# Shaping a helical minibinder against an anti-sigma factor antagonist

The starting design is a 63-residue minibinder that lays its second and third helices against an anti-sigma factor antagonist from Chlamydiota. All structures and outcomes here come from computation, and no affinity has been measured.

Target sequence: MGVGLRIELEEVEQRVILRIDGRIDAASAPILDRKINSLIDEQHTHLILDFTRTDYLSSAGMRVLLSAIKKLKPQKGGVVLFGASEEVLEVIRMAGFDKIFRIYSSEKEALQHQSPSK

Starting design: NSEESEENLSEEERRERAKEEVLNALRKILRRLEKRAREGSEEIREEIEDIKQMIIDVKELFA

A model of the two together, with the target as the first chain:
């Protein structure tokens, strides 16, 4: 199945960053969901998503992000994003999700506002 | 109240306003999609289901 999405995990300054390359659409969103759920199962409560190379974000992708936030809320965790293009930011803002997601312009800013993973 | 800035809202009022803003945004998207679905493809129906689930999830998140 040609999904056009690749996710790499990288540890930077004791934080786990999900580096996303490609499209998050109905076909590929399950890949992101699985990777996020694996990290939550491994007790990562603070997730950082690198959207620098993310080309597209569908409603299915937004469901995955919202589901992650719901799962992390009882653990006082959360999801932050950085590097999103203006096109992707517009989708997030149209749904009002800028009230739910913490969004930064750069990796440096995201790391400054996120505690190391437990 | 005569002050409409978030600085003067209580924590509960800010939370309720954020909830209403997200739900209203999602409902607006849903209505547009439903109008187009009478002419639409299977992709639009999948988007509608995604938006409906997100509305449920937002209500639960803010509960």
């Amino acid at each position: 199945m040609g999904v056009g999405l690749r996710i790499e995990l990288e540890e930077v300054e004791q934080r786990v960053i999900l580096r996303i390359d490609g499209r998050i659409d109905a076909a590929s969103a399950p890949i992101l969901d699985r990777k996020i759920n694996s990290l939550i199962d491994e007790q990562h409560t603070h997730l950082i998503l690198d959207f620098t190379r993310t080309d597209y974000l569908s409603s299915a992708g937004m469901r995955v992000l919202l589901s992650a936030i719901k799962k992390l809320k009882p653990q006082k965790g959360g999801v932050v994003l950085f590097g999103a293009s203006e096109e992707v930011l517009e989708v997030i803002r149209m749904a009002g999700f800028d009230k739910i997601f913490r969004i930064y312009s750069s990796e440096k800013e995201a790391l400054q506002h996120q505690s190391p993973s437990k | 109240n005569s002050e409409e800035s978030e600085e003067n809202l209580s924590e509960e009022e800010r939370r309720e306003r954020a909830k209403e803003e997200v739900l209203n945004a999602l409902r607006k998207i849903l209505r547009r999609l439903e109008k187009r679905a009478r002419e639409g493809s299977e992709e639009i129906r999948e988007e509608i289901e995604d938006i409906k689930q997100m509305i449920i999830d937002v209500k639960e998140l803010f509960a």

On the binder's second helix, Val22, Ala25, Leu26 and Ile29 cover a largely nonpolar target patch formed by Met94, Ala95, Phe97 and Ile100, while Glu21 pairs with the target's Lys99. On the third helix, Met54, Val58 and Leu61 follow the target helix that carries Met62, Leu66 and Ile69. Beside them, the binder's Asp50, Asp57 and Glu60 form salt bridges with the target's Arg63 and Lys70.

Each variant is made from, and compared with, the current lead, which at first is the starting design.

## Across the two binding helices

The first variant changes Ala25 to Gly and Asp50 to Tyr. In simulations of the complex, it binds about as favorably as the current lead and is not kept. Gly25 lacks the methyl group that rested on the target's Ala95. Tyr50 lies against the target's Ser59 and Ala60 but gives up the aspartate's hydrogen bonds to them and its salt bridge with Arg63. The binder's Asp57 now pairs with Arg63 and its Glu47 hydrogen-bonds to Ser59, which may compensate.

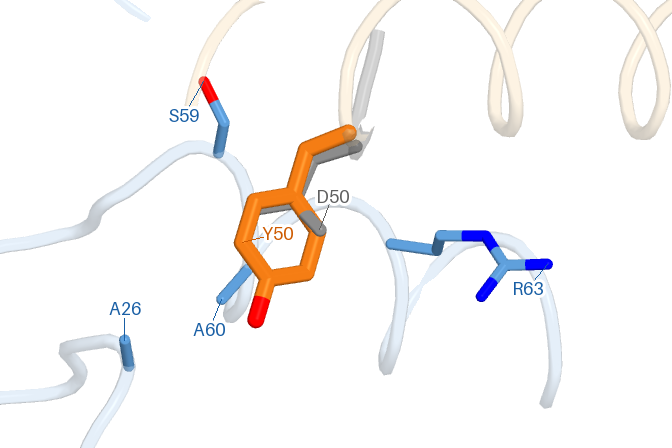
Asp50 to Tyr near the target's Ser59, Ala60 and Arg63, with the old side chain in gray, the new one in orange and target residues in blue. Each close-up shows one of several predicted models, with close polar atoms joined by dashes; only those that persist from model to model count as bonds in the text.

When it comes to Val22 to Ala with Leu61 to Met, predicted binding stays about where it was, and the lead stands. Ala22 still touches the target's Phe97 but no longer reaches Lys99 or Ile100. Met61 keeps the target's Lys70 and trades packing against Ile69 and Lys73 for Leu66. Both replacements are nonpolar, and the binder's Phe62 now meets Ile100, perhaps covering for the shorter Ala22.

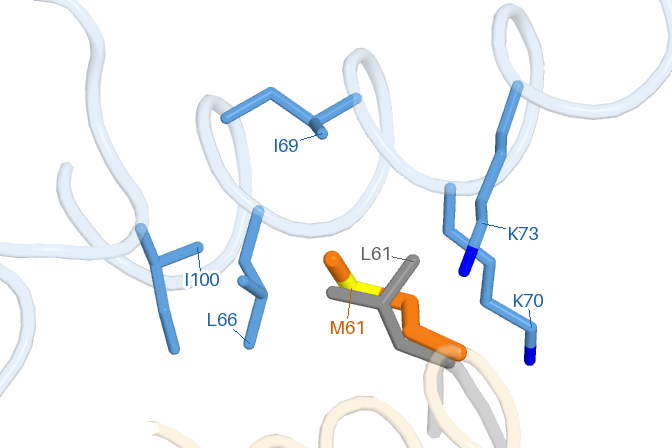
Leu61 to Met beside the target's Leu66, Ile69, Lys70 and Lys73.

Changing Val22 to Thr and Met54 to Thr is predicted to make the binder far less potent, and the variant is dropped. No reliable bound arrangement emerges, so only the old contacts offer clues. Both original residues touch the target's Phe97, and Met54 also spans Ser59, Met62, Arg63 and Leu66. Threonine brings a hydroxyl into these oily surroundings and is much shorter than methionine. Either mutation could be responsible.

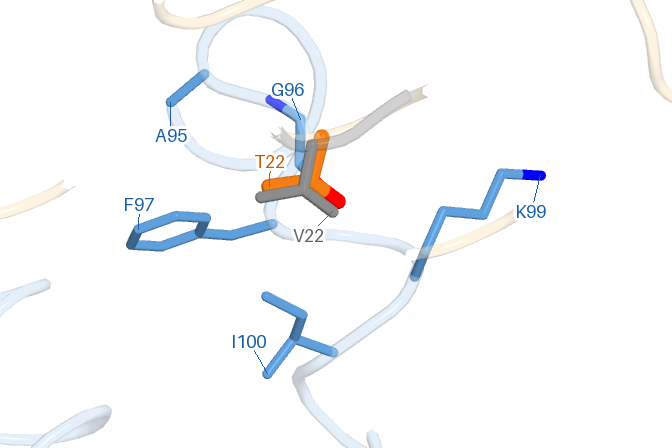
Val22 to Thr near the target's Phe97, Lys99 and Ile100.

With Ile51 to Phe and Phe62 to Tyr, the modelled complex is more favorable, and this variant becomes the current lead. Ile51 only grazed the target's Ser59, whereas the larger Phe51 settles against both Ser59 and Met62. Tyr62 remains peripheral, brushing the target's Lys73 as before and now Lys99 and Ile100 too. The added packing at position 51 is a plausible explanation, although neither mutation is tested alone.

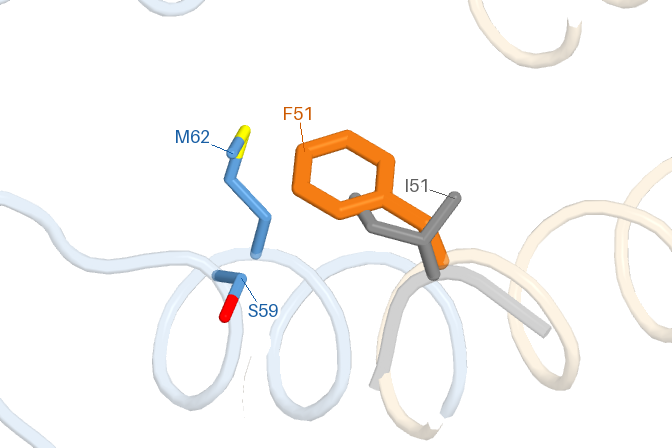
Ile51 to Phe beside the target's Ser59 and Met62.

## The surface around the target's Arg63 and Leu66

For Met54 to Gln, predicted binding gets much worse, and the lead is unchanged. The variant finds no dependable placement on the target. Glutamine is nearly as long as methionine, so the likely problem is polarity: its amide needs hydrogen-bond partners that the side chains of the target's Met62, Leu66 and Phe97 cannot supply. As a single mutation, it shows that a change at position 54 is enough to undo the modelled interface.

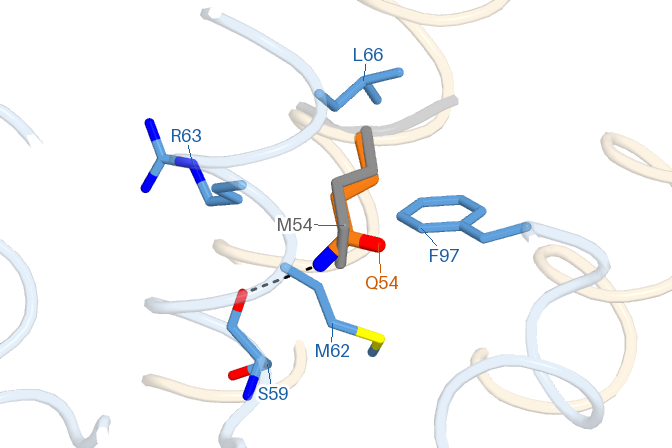
Met54 to Gln among the target's Met62, Arg63, Leu66 and Phe97.

Asp50 to Asn together with Ala63 to Asn is expected to leave the binder less potent, so neither is retained. Asn50 hydrogen-bonds to the target's Ser59 and Arg63, but the neutral amide forms no salt bridge, and the bond to the Ala60 backbone is gone. At the binder's tip, Asn63 loses alanine's faint contact with the target's Lys73. Position 50 seems the likelier cause, though the earlier Tyr50 variant shows that losing these bonds need not always be costly.

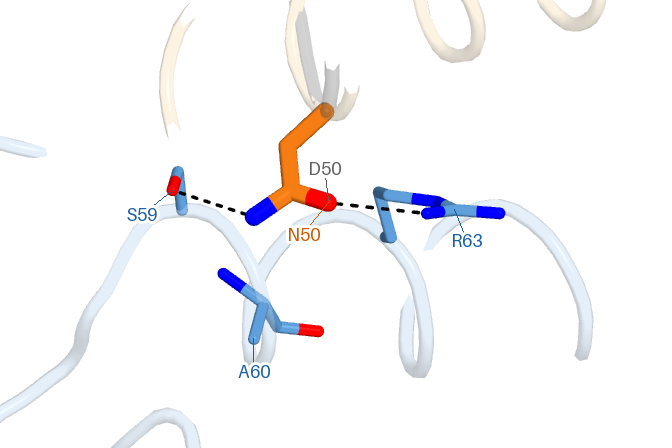
Asp50 to Asn facing the target's Ser59, Ala60 and Arg63.

In simulation, the variant with Met54 to Ala and Asp57 to Ser binds far less favorably and is set aside. Ala54 only just reaches the target's Leu66 and Phe97, probably leaving a hollow where methionine lay. Ser57 still touches Leu66 but loses the salt bridge with the target's Lys70. The two effects are not separated, but the result suggests that position 54 needs bulk as well as nonpolar character.

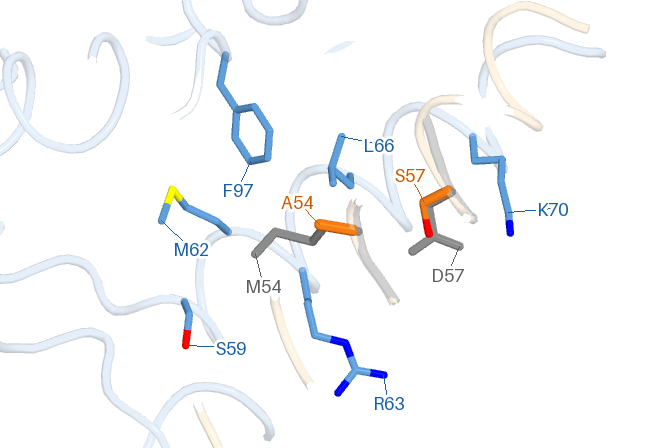
Met54 to Ala and Asp57 to Ser opposite the target's Met62, Arg63, Leu66, Lys70 and Phe97.

With Met54 to Leu and Asp57 to Glu, computed binding hardly moves, and the lead stays in place. Leu54 preserves packing against the target's Met62, Arg63, Leu66 and Phe97. Glu57 stays on Leu66 and switches its salt bridge from Lys70 to Arg63. Unlike threonine, glutamine or alanine, leucine is both large and hydrophobic, which probably lets it stand in for methionine.

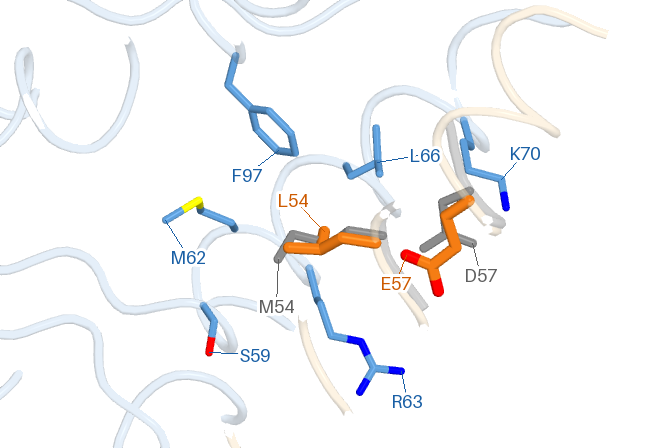
Met54 to Leu and Asp57 to Glu against the target's Met62, Arg63, Leu66, Lys70 and Phe97.

## The rim near the target's Met94 and Ser59

Changing Arg32 to Glu and Glu46 to Tyr is predicted to leave the binder about equally potent, and the pair is not adopted. Arg32 only skimmed the target's Met94, and Glu32 has no persistent contact. Position 46 stays clear of the target with either side chain. Even a charge reversal appears to matter little this far out.

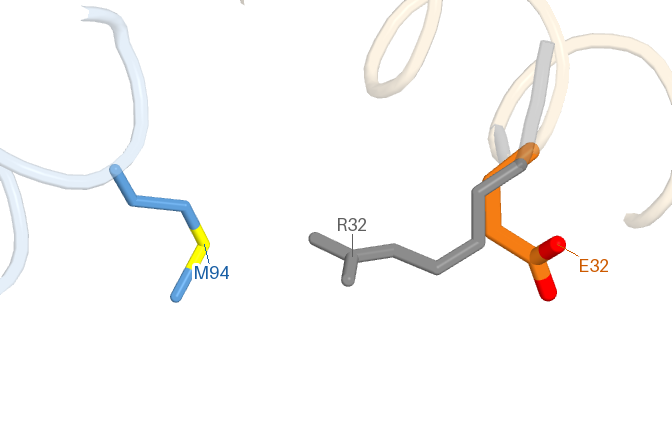
Arg32 to Glu near the target's Met94.

The Glu47 to Gln variant binds more favorably in the model and becomes the current lead. Both side chains make only glancing contact with the target's Ser59, so the contacts do not explain the gain. The mutation removes a negative charge one helical turn from the binder's Asp50 and might ease local repulsion, but that is conjecture.

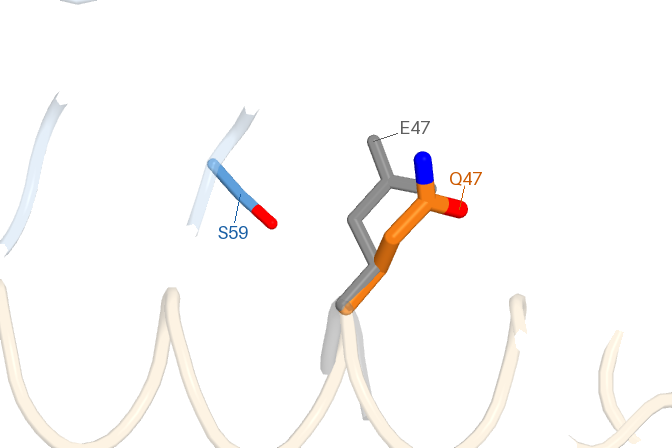
Glu47 to Gln near the target's Ser59.

## The target's Ala95 patch and the helix opposite

When Ala25 changes to Val and Val58 to Lys, predicted binding falls sharply, and the variant is discarded. The model yields no trustworthy complex. In the lead, Ala25 rests on the target's Ala95 and Val58 on its Leu66. Lysine would put a positive charge on a hydrophobic surface close to the target's Lys70, making it the stronger suspect, though crowding by Val25 cannot be excluded.

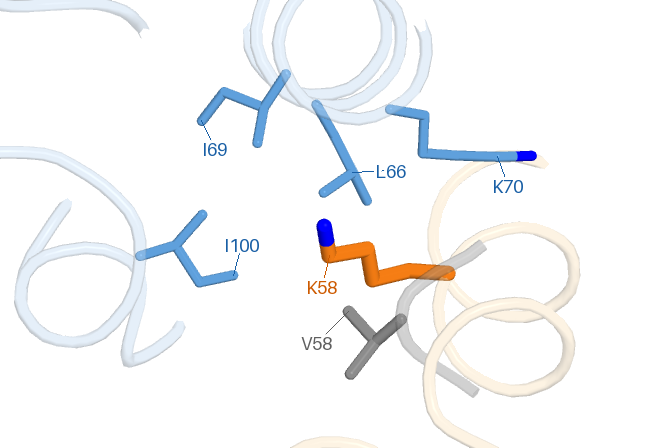
Val58 to Lys, laid onto the current lead's pose, near the target's Leu66, Ile69, Lys70 and Ile100.

Ala25 to Gly with Leu61 to Ala is expected to make the binder much less potent, and the lead holds. Gly25 again makes only slight contact with the target's Met94 and Ala95. Leu61 lay across the target's Ile69, Lys70 and Lys73, whereas Ala61 retains only Lys70. Since Gly25 and Met61 each appeared in a variant with little predicted change, lost bulk at position 61 is the more likely cause.

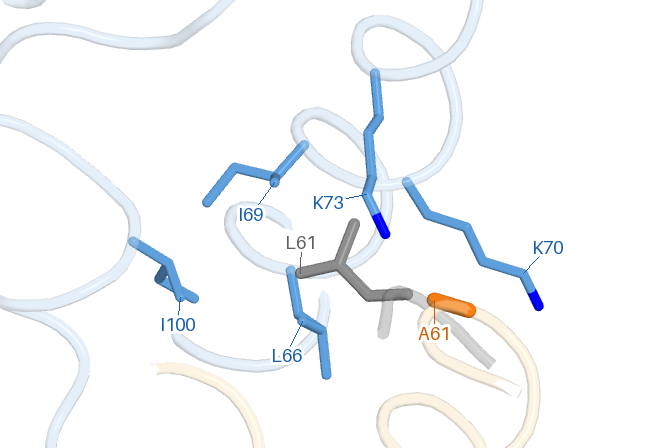
Leu61 to Ala opposite the target's Ile69, Lys70 and Lys73.

The variant carrying Asp50 to Gln and Gln53 to Ala is predicted to bind the target less favorably and is not kept. Gln50 lies against the target's Ser59, Ala60 and Arg63 without the aspartate's hydrogen bonds or salt bridge. Ala53 still touches Arg63, as glutamine did. Both amides tried at position 50 thus accompany a predicted loss, which suggests that they substitute poorly for the carboxylate, although each comes with a second mutation.

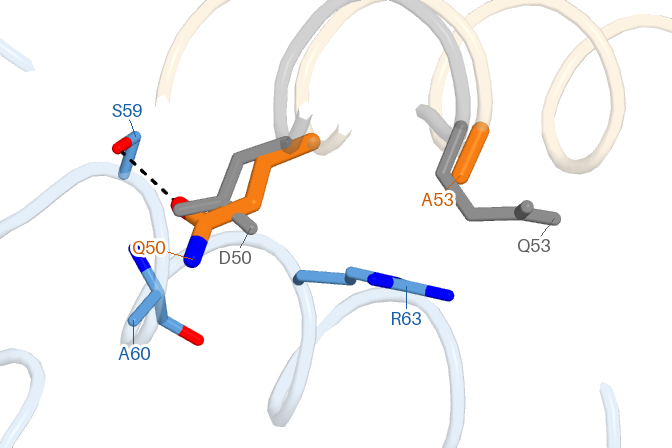
Asp50 to Gln and Gln53 to Ala beside the target's Ser59, Ala60 and Arg63.

## The flanks of the interface

For Lys35 to Arg, modelled binding stays essentially where it was, as does the lead. Neither side chain makes lasting contact with the target, and the positive charge is conserved, so little change is to be expected.

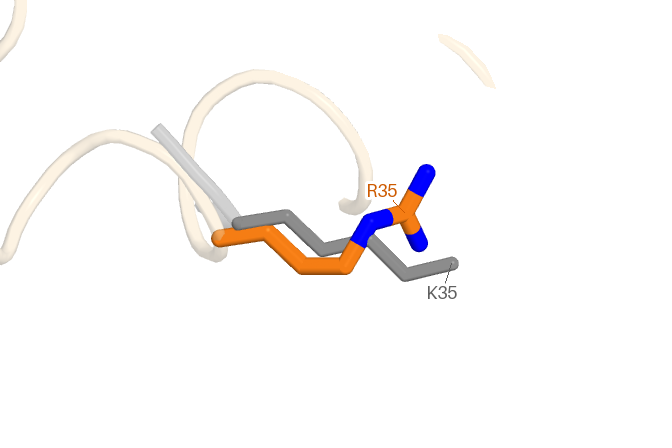
Lys35 to Arg, with no target residue close enough to be drawn.

Ile29 to Gln with Asp57 to Tyr is predicted to give a binder of similar potency, and neither mutation is carried forward. Gln29 gives up isoleucine's packing on the target's Met94 and Ala95, keeping only a light touch on Met94. Tyr57 loses the salt bridge with the target's Lys70 but lies along Leu66, Ser67 and Lys70. Gains and losses may cancel, or both positions may simply be tolerant.

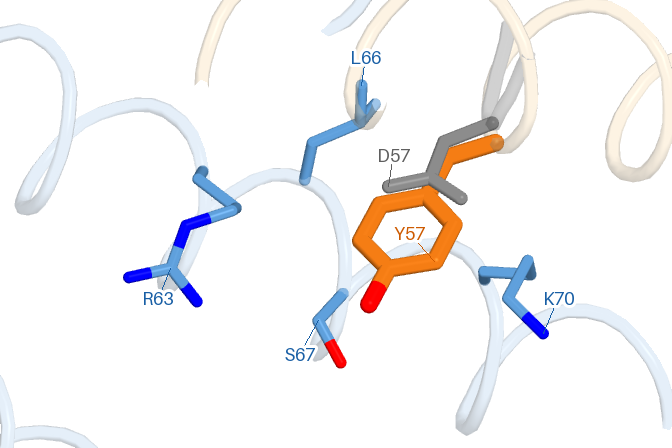
Asp57 to Tyr along the target's Arg63, Leu66, Ser67 and Lys70.

With Ala18 to Ile and Ala25 to Thr, the computed binding is more favorable, and the variant takes over as the current lead. Ile18 reaches just to the target's Lys99 and Ile100, where alanine had no stable contact, and Thr25 keeps the packing on Ala95. Elsewhere, the binder's Asp50 gains packing on Ala60, while Glu21 loses its salt bridge with Lys99, Ile29 leaves Ala95 and Phe51 leaves Met62. These mixed changes do not clearly account for the gain, and neither mutation can be credited alone.

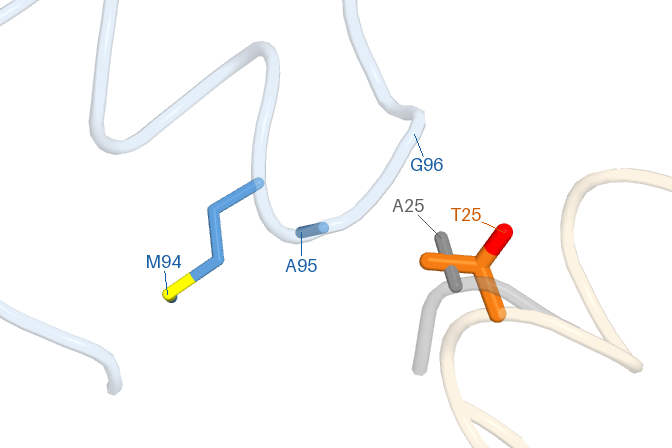
Ala25 to Thr beside the target's Met94, Ala95 and Gly96.

When it comes to Asp57 to Trp, predicted binding is about unchanged, and the mutation is not adopted. The indole spreads over the target's Arg63, Leu66, Ser67 and Lys70, while the salt bridge with Lys70 disappears. As with tyrosine, broader packing seems to make up for the charge pair without improving on it.

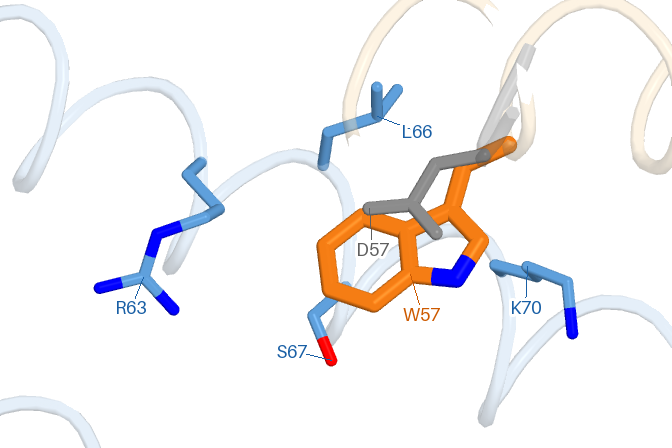
Asp57 to Trp across the target's Arg63, Leu66, Ser67 and Lys70.

## The assembled interface

The best design overall carries Ala18 to Ile, Ala25 to Thr, Glu47 to Gln, Ile51 to Phe and Phe62 to Tyr. It is predicted to bind far better than the starting design, and its interface is modelled with confidence.

Final design: NSEESEENLSEEERRERIKEEVLNTLRKILRRLEKRAREGSEEIREQIEDFKQMIIDVKELYA

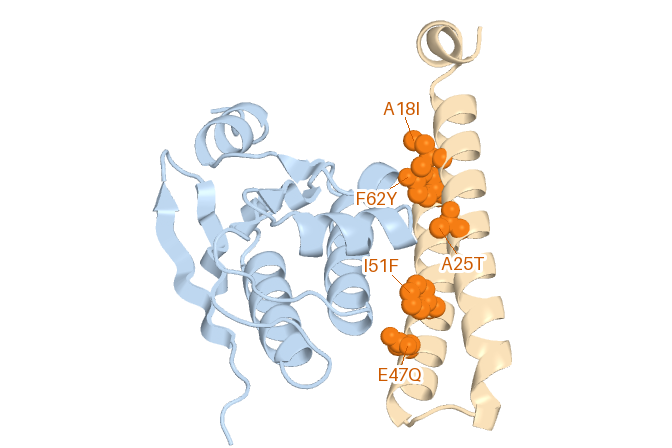
The whole final complex, with the target in pale blue, the binder in pale orange and side chains that differ from the start as orange spheres.

## What this target asks of a binder

The predictions favor a hydrophobic center. Binder position 54 needs a large nonpolar side chain, methionine or leucine, against the target's Met62, Leu66 and Phe97. Leucine or methionine also suits position 61, beside the target's Lys70. The best design keeps Val58 on the target's Leu66, and Val22 and Leu26 on its Phe97.

Around that center, the predictions favor aspartate over either amide at position 50, facing the target's Ser59 and Arg63, although tyrosine is tolerated in one combination. Position 57 accepts an acid or a large aromatic ring. The predicted gains all arise at the margins, from Phe51 with Tyr62, Ile18 with Thr25, and Gln47 alone.

The clearest thing to avoid is a polar side chain at position 54. On evidence from paired mutations, the predictions also disfavor alanine at position 54 or 61 and a positive charge at position 58.